Designing a minibinder for a TlpA family disulfide reductase

The target is a TlpA family protein disulfide reductase from Gemmatimonadetes.

Target sequence: MRRAALGALALATIAAGCGGGERDGAAGDAARAPEPAERAPASYRPLPALEVTHLDGRPADLDQFRGRVVVLNLWATWCIPCRDEMPELQQMHAKYAADPLEVVGISIDEGDVALVEGFLEEFDITYPNFLGDGPGLTQALDLYPGVPHTLLVDAEGLIRGYWGGRFHPFEPATTALVERVLSEAQ

Starting binder sequence: MNYQSFEDLIEIIAFFLKYKYGKKFSKEEIEEFLKKEGFDPDEKYPSNPEKLKEIVEEFLKQR

Structure prediction before any mutation:
Amino acid sequence: MRRAALGALALATIAAGCGGGERDGAAGDAARAPEPAERAPASYRPLPALEVTHLDGRPADLDQFRGRVVVLNLWATWCIPCRDEMPELQQMHAKYAADPLEVVGISIDEGDVALVEGFLEEFDITYPNFLGDGPGLTQALDLYPGVPHTLLVDAEGLIRGYWGGRFHPFEPATTALVERVLSEAQ
Amino acid sequence: MNYQSFEDLIEIIAFFLKYKYGKKFSKEEIEEFLKKEGFDPDEKYPSNPEKLKEIVEEFLKQR
């Protein structure tokens, strides 16, 4: 049987509007400045209900993290900027565990649990991870399709920050915001 | 949609082969396959999980 020429299909360049690759800029702001923003998820709106499952397929409930500051990360094993940021997310998990801050991953690798488990094992990721339907998650969150997406959710369940694309948890402006939100929860 | 380099594509294919199919191949074997299929090492490719699965399955068919 003749195989298809995969290279011809791979040359199609799609300039789809992922917000990935946010520049480290002179502003130093995480994804969006705290000033009035028209198109970001509104600051201080509640995190909507999200349909997620445990890695074993059982329904899960993110309400288990209510009362904690949460860094919610939507990702996939095939997503390079996701893979680039997860070691730093792991460092964030370790740094703030006693505050407490919970890093929570939701993989959109639907149907490919072995890939998700393999990644978590290979990169020593220890923060909780769940599975979700990518389109359903981005629709519920009013976000553009794709990954990564990172949200900072305060202990009352309100969204306090959003980053589309590669997340830099230890950028000074991001650290300042995270620590402010943690102090408010005390 | 995120873009990935030729080298990123090799790495992700190797990862898929290892964890989804339980098979190890060298990066050189994957690179040779991609070049034979017409992938250009100097191009960038959009991340597309369905295309990735097709590429991995075609690689395995040729082995």

All structures and mutation effects described here come from computational prediction, not from measurement.

Does K20V/L52V hurt binding? Yes, predicted binding suffers badly, and the starting sequence remains the working design. Binder Lys20, on helix 1, forms a salt bridge with target Asp112 and rests against target Leu115, while binder Leu52, on helix 3, only grazes target Trp78. Valine is short and uncharged, so losing the bridge is a plausible cause, but the variant cannot be placed reliably on the target.

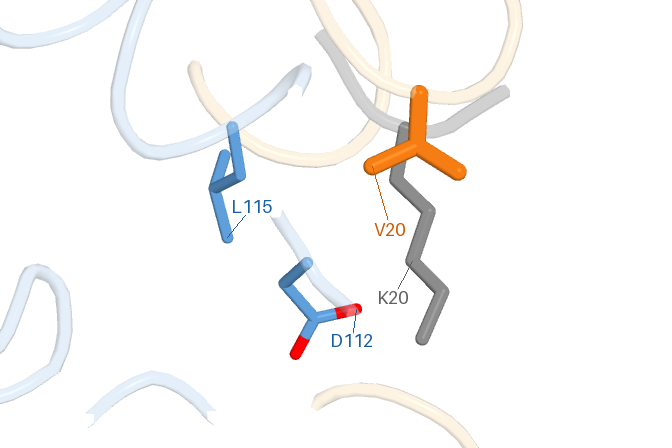
K20V is shown near target Asp112 and Leu115, with the old side chain gray, the new one orange and target residues blue. Here and below, any dashes link polar atoms that lie close in one sampled model; some don't hold up in repeat predictions, and the text doesn't count them.

Is N2D/F15L better, worse or a tie? Worse, by prediction, so it is dropped. Binder Asn2, in the opening loop, touches target Pro81 and hydrogen bonds to the backbone of target Val147. Binder Phe15, on helix 1, nestles among target Thr77, Leu115, Gly118 and Phe119. Leucine may fill that patch less completely, though the variant's placement is uncertain and either mutation could be responsible.

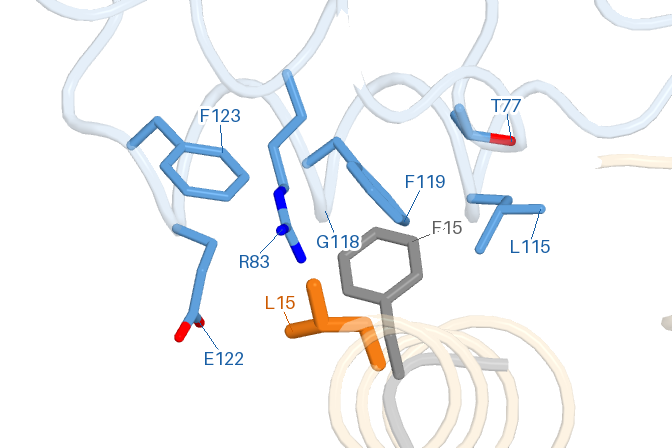
F15L is shown among target residues including Thr77, Leu115, Gly118 and Phe119.

Does K20Y/I55Y improve recognition of the target? No, predicted recognition worsens greatly. The binder again gives up the charge that pairs with target Asp112, and its Ile55, which meets target Leu6 from helix 3, becomes bulkier. No dependable arrangement emerges to separate these effects, and neither tyrosine is kept.

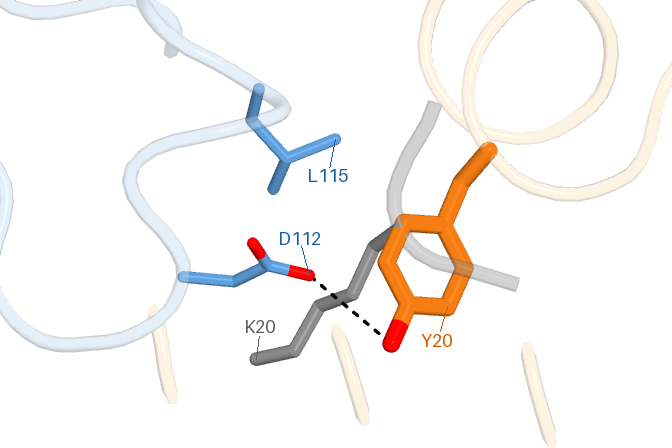
K20Y is shown beside target Asp112 and Leu115.

Does F16N/K18M strengthen or weaken the complex? It weakens the modelled complex severely and is set aside. On binder helix 1, Phe16 lies against target Trp78 and Leu115, whereas Lys18 only brushes target Glu122. Trading a large hydrophobic ring for a small polar amide seems the likelier cause, although the variant's own contacts cannot be trusted.

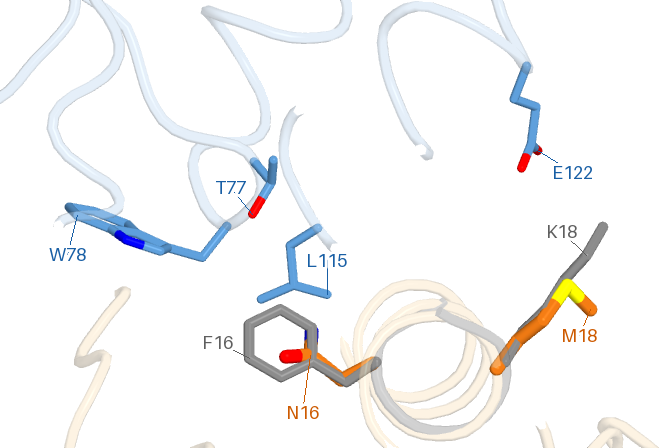
F16N/K18M is laid onto the earlier pose, near target Thr77, Trp78, Leu115 and Glu122.

Does Y3F/P46L hurt binding? No, predicted binding is essentially unchanged, and the working design stands. Both binder positions are in loops: Tyr3 has no lasting target contact, and Pro46 skims target Ala12 and Ile14. Neither replacement engages the target steadily. The binder shifts, its Glu37 losing contact with target Leu6 and its Phe39 with target Gly7, which suggests those contacts are dispensable.

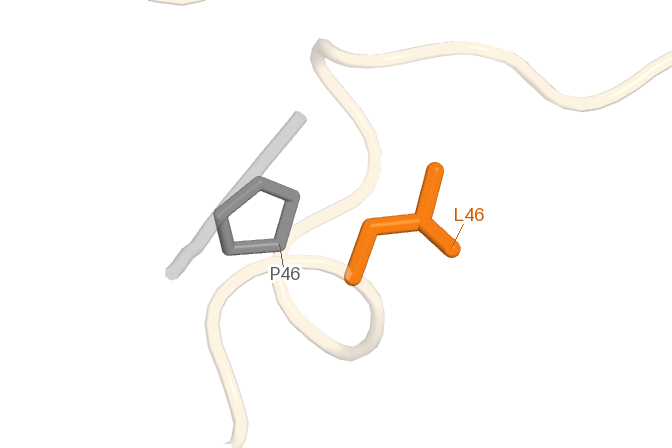
P46L is shown with the old binder laid onto the new pose and no target residue close enough to draw.

Is K53L better, worse or a tie? A predicted tie, so lysine stays. At this position on binder helix 3, neither side chain holds a contact with the target, which may be why removing a charge matters so little.

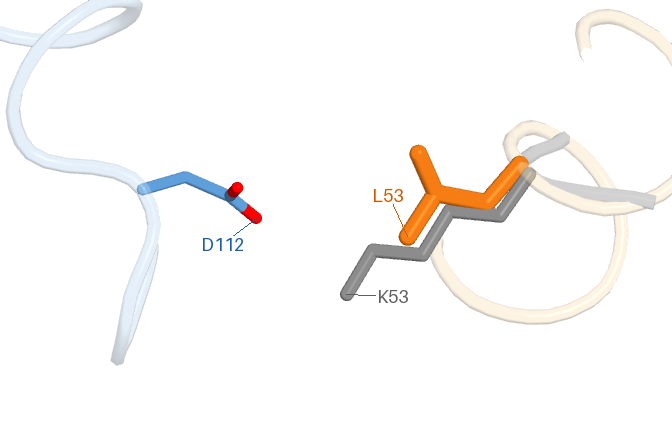
K53L is shown with target Asp112.

Does M1Q/Y19H improve recognition of the target? Yes, predicted recognition improves, and both mutations enter the working design. On binder helix 1, His19 does what tyrosine did, lying against target Leu115 and Gly118 and hydrogen bonding to target Glu122 with a smaller ring. Binder Gln1 loses methionine's faint touch on target Ala16, Gly17 and Cys18. These contacts do not explain the gain.

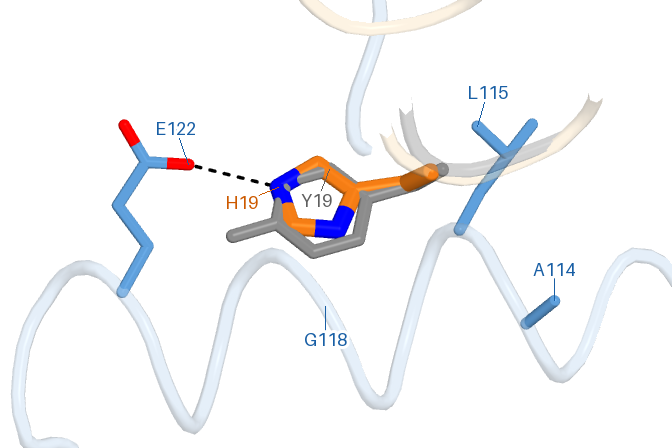
Y19H is shown beside target Ala114, Leu115, Gly118 and Glu122.

Does K20G/S47T strengthen or weaken the complex? It weakens it in the prediction and is not retained. Binder Gly20 loses the salt bridge to target Asp112 and scarcely reaches target Leu115. In a binder loop, Thr47 meets target Trp78 more fully than serine did, and binder Glu37 gains contact with target Arg3. The missing bridge, perhaps with glycine's tendency to loosen helices, seems to outweigh those additions.

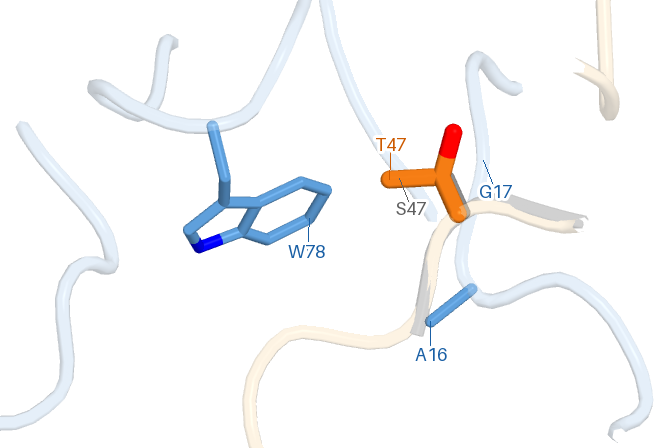
S47T is shown near target Ala16, Gly17 and Trp78, with the old binder laid onto the new pose.

Does F25Y/K44E hurt binding? No, it is predicted to help, and both mutations are carried forward. Neither of these binder loop positions touches the target steadily, before or after. The binder does resettle, bringing its Phe39 and Ile55 against target Leu11. The benefit may therefore be indirect, and cannot be assigned to either the added hydroxyl or the reversed charge.

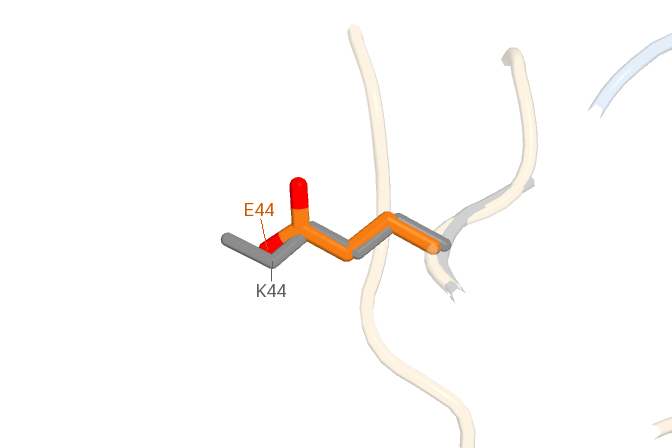
K44E is shown with the old binder laid onto the new pose and no target residue within drawing range.

Is D8S/E43I better, worse or a tie? Far worse, as computed, so it is discarded. Ser8 on binder helix 1 touches target Ile80 as aspartate did, binder loop position 43 still has no steady partner, and binder Glu58 gains contact with target Leu11. Both mutations remove a negative charge, but the contacts leave the decline unexplained.

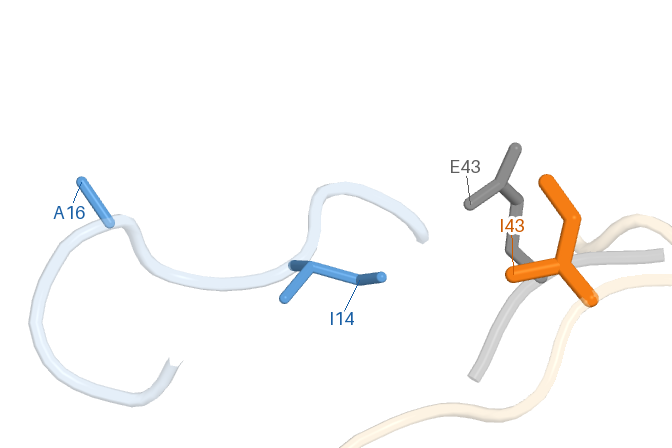
E43I is shown near target Ile14 and Ala16.

Does D8E/E44R improve recognition of the target? No, modelled recognition worsens, so the binder keeps Asp8 and Glu44. Its longer Glu8 still meets target Ile80, and its Arg44 finds no lasting partner, while a shift separates binder Ile55 from target Leu11. Restoring a positive charge at position 44 may undo some of the earlier gain, though that change is not isolated.

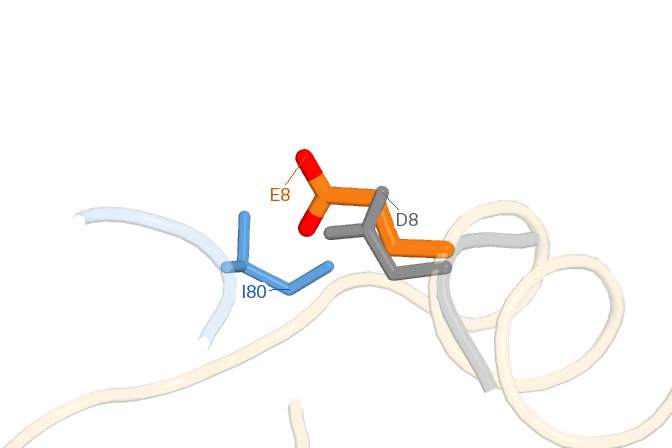
D8E is shown beside target Ile80.

Does Y3M/F15A strengthen or weaken the complex? It greatly weakens the predicted complex and is dropped. In the working design, binder Tyr3 now hydrogen bonds to the backbone of target Cys18. Methionine lacks tyrosine's hydroxyl, and alanine is too small to replace binder Phe15 against target Leu115 and Phe119. Both losses could matter, and the variant has no reliable placement.

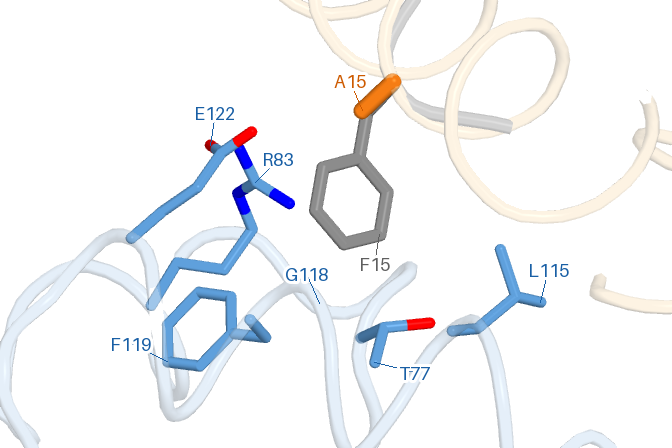
F15A is laid onto the earlier pose, among target residues including Thr77, Leu115 and Phe119.

Does P46A/K51T hurt binding? Yes, predicted binding falls, and neither mutation is adopted. Binder Ala46 reaches target Thr13, but Thr51 on binder helix 3 loses lysine's contact with target Leu11. As the binder moves, its Phe39 and Ile55 also leave Leu11. New contacts from binder Tyr45 to target Ile14 and binder Glu58 to target Leu6 apparently do not compensate.

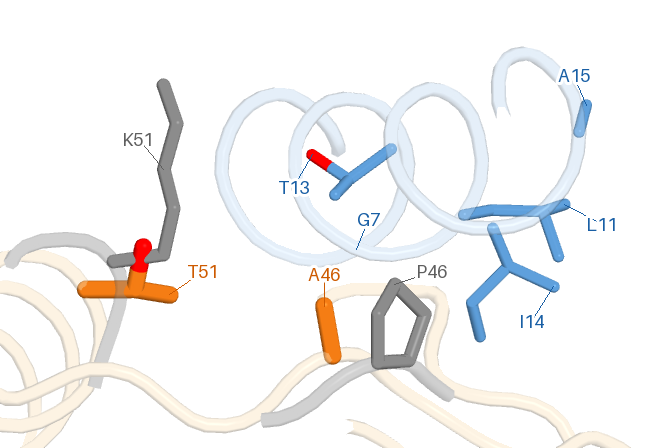
P46A/K51T is shown with target Gly7, Leu11, Thr13, Ile14 and Ala15.

Is K36W/P46I better, worse or a tie? Far worse in the prediction, leaving the working design unchanged. On binder helix 2, Lys36 has no steady partner, and tryptophan merely brushes target Met1, Arg2 and Arg3. Binder Ile46 loses proline's light touch on target Leu11 and Ala15. The binder shifts so that its Tyr45 meets target Leu11 and its Glu58 meets target Leu6, but its Ile55 leaves Leu11 and its Asn2 loses the hydrogen bond to target Val147. That exchange may contribute to the decline.

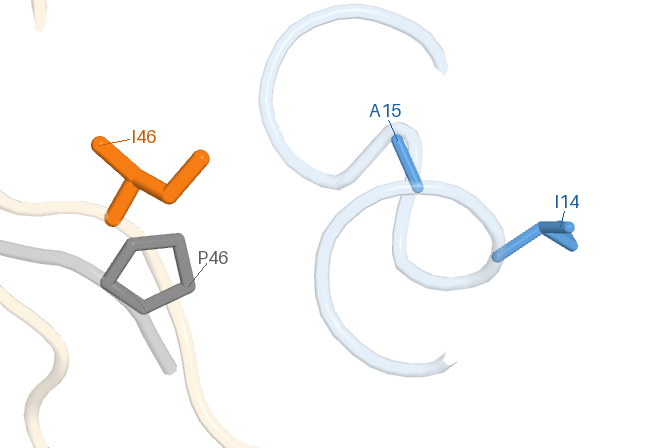
P46I is shown near target Ile14 and Ala15.

Does F15Q improve recognition of the target? No, predicted recognition worsens sharply, so phenylalanine stays. The variant cannot be positioned with confidence, and here a single mutation is responsible. Polar, flexible glutamine is probably a poor substitute for a ring against target Thr77, Leu115, Gly118 and Phe119. Together with the leucine and alanine variants, this suggests a need for both bulk and hydrophobicity.

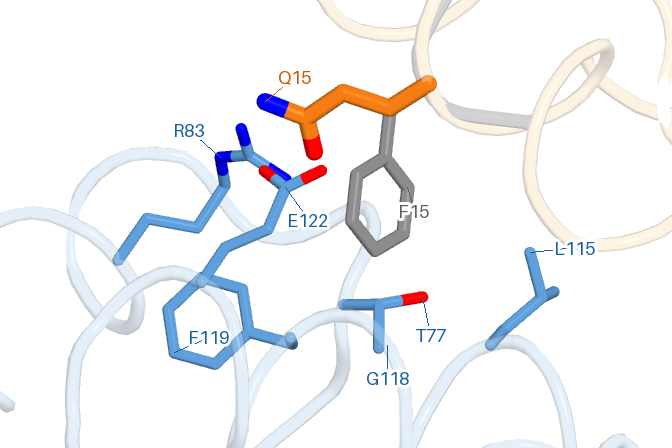
F15Q is laid onto the earlier pose, near target residues including Thr77, Leu115, Gly118 and Phe119.

Does F39M strengthen or weaken the complex? It does neither appreciably in the model and is not kept. The binder shifts, and its loop residue 39 loses contact with target Leu11. Unlike the ring at position 15, this one appears replaceable.

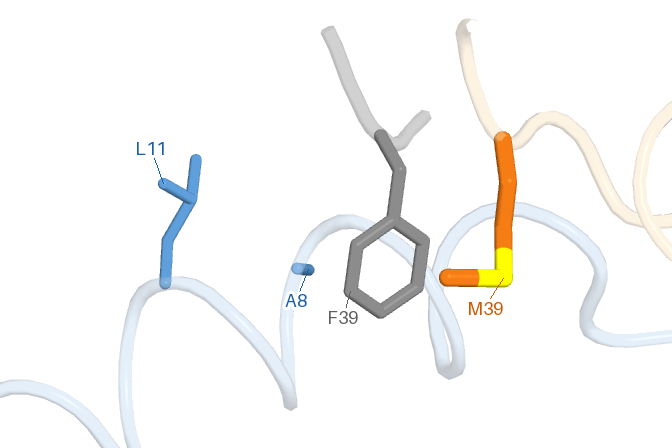
F39M is shown with target Ala8 and Leu11.

Does V56S hurt binding? No, it helps predicted binding and joins the working design. Neither valine nor serine steadily touches the target from this site on binder helix 3. The binder repositions, its Gln4 gaining a hydrogen bond to the backbone of target Trp78 as its Ile55 leaves target Leu11. The smaller, polar side chain presumably acts indirectly, by altering how the binder sits.

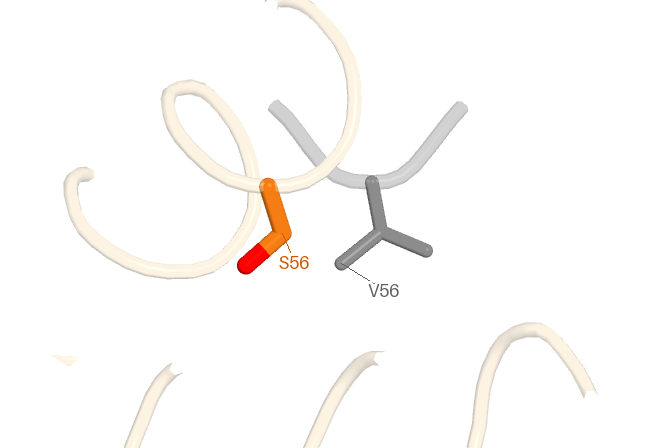
V56S is shown with no target residue near enough to draw.

Is F16R/E44Q better, worse or a tie? Worse, by prediction, so it is set aside. Binder Arg16 keeps contact with target Leu115 and gains a salt bridge to target Asp112, but loses target Trp78. Binder Glu44 by now lies against target Met1 and Arg3, forms a salt bridge with Arg3, and makes backbone hydrogen bonds with target Arg2 and Ala4. Glutamine retains none of this. Those losses seem to outweigh the new bridge and the contact that binder Gln4 gains with target Ile80 as the pose changes.

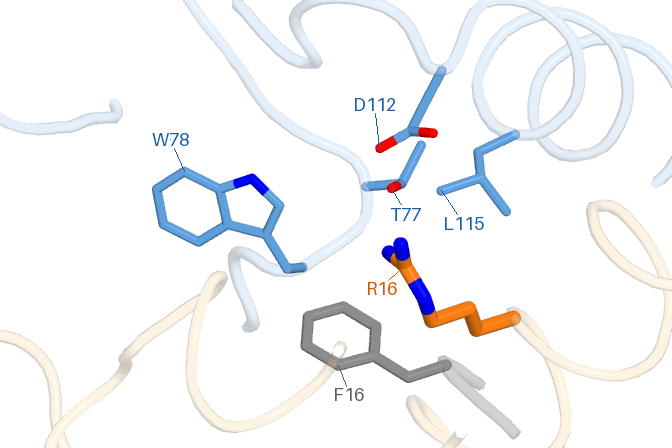
F16R is shown among target Thr77, Trp78, Asp112 and Leu115.

The best design overall carries M1Q/Y19H/F25Y/K44E/V56S. It is predicted to bind far better than the starting design, and its interface is modelled with confidence.

Final binder sequence: QNYQSFEDLIEIIAFFLKHKYGKKYSKEEIEEFLKKEGFDPDEEYPSNPEKLKEISEEFLKQR

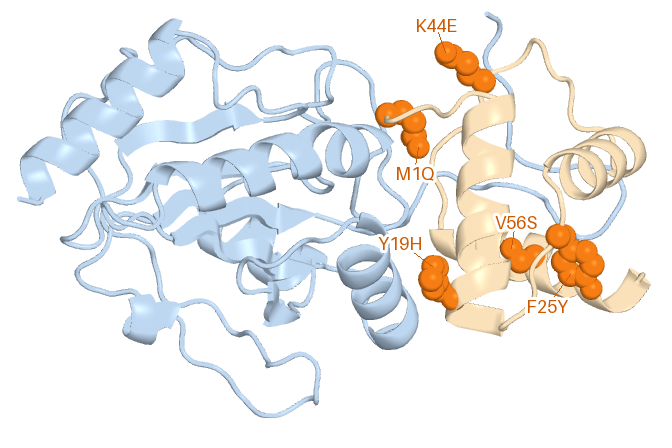
The whole final complex is shown with the target pale blue, the binder pale orange and side chains that differ from the start as orange spheres.

The predictions favor a binder anchored by helix 1. It presents large hydrophobic rings, Phe15 against target Thr77, Leu115 and Phe119, and Phe16 against target Trp78 and Leu115, with binder Ile12 covering target Trp78 and Ile80. Polar partners surround this core: binder Lys20 with target Asp112, binder Glu11 with target Arg83, and binder His19 and Lys18 with target Glu122. The evidence is firmest for Phe15, since Phe16 and Lys20 change only alongside other positions, and Glu11 and Ile12 are never varied.

Beyond that core, the predictions favor a binder with serine at position 56 and, less certainly, acidic residues at 8, 43 and 44. The last two finally pair with target Arg2 and Arg3, although contacts with the target's N-terminal loop vary from design to design. The changes to avoid are shrinking the central rings, making them polar, and removing the positive charge at position 20. An extra contact at the edge of the interface does not by itself mean better predicted binding.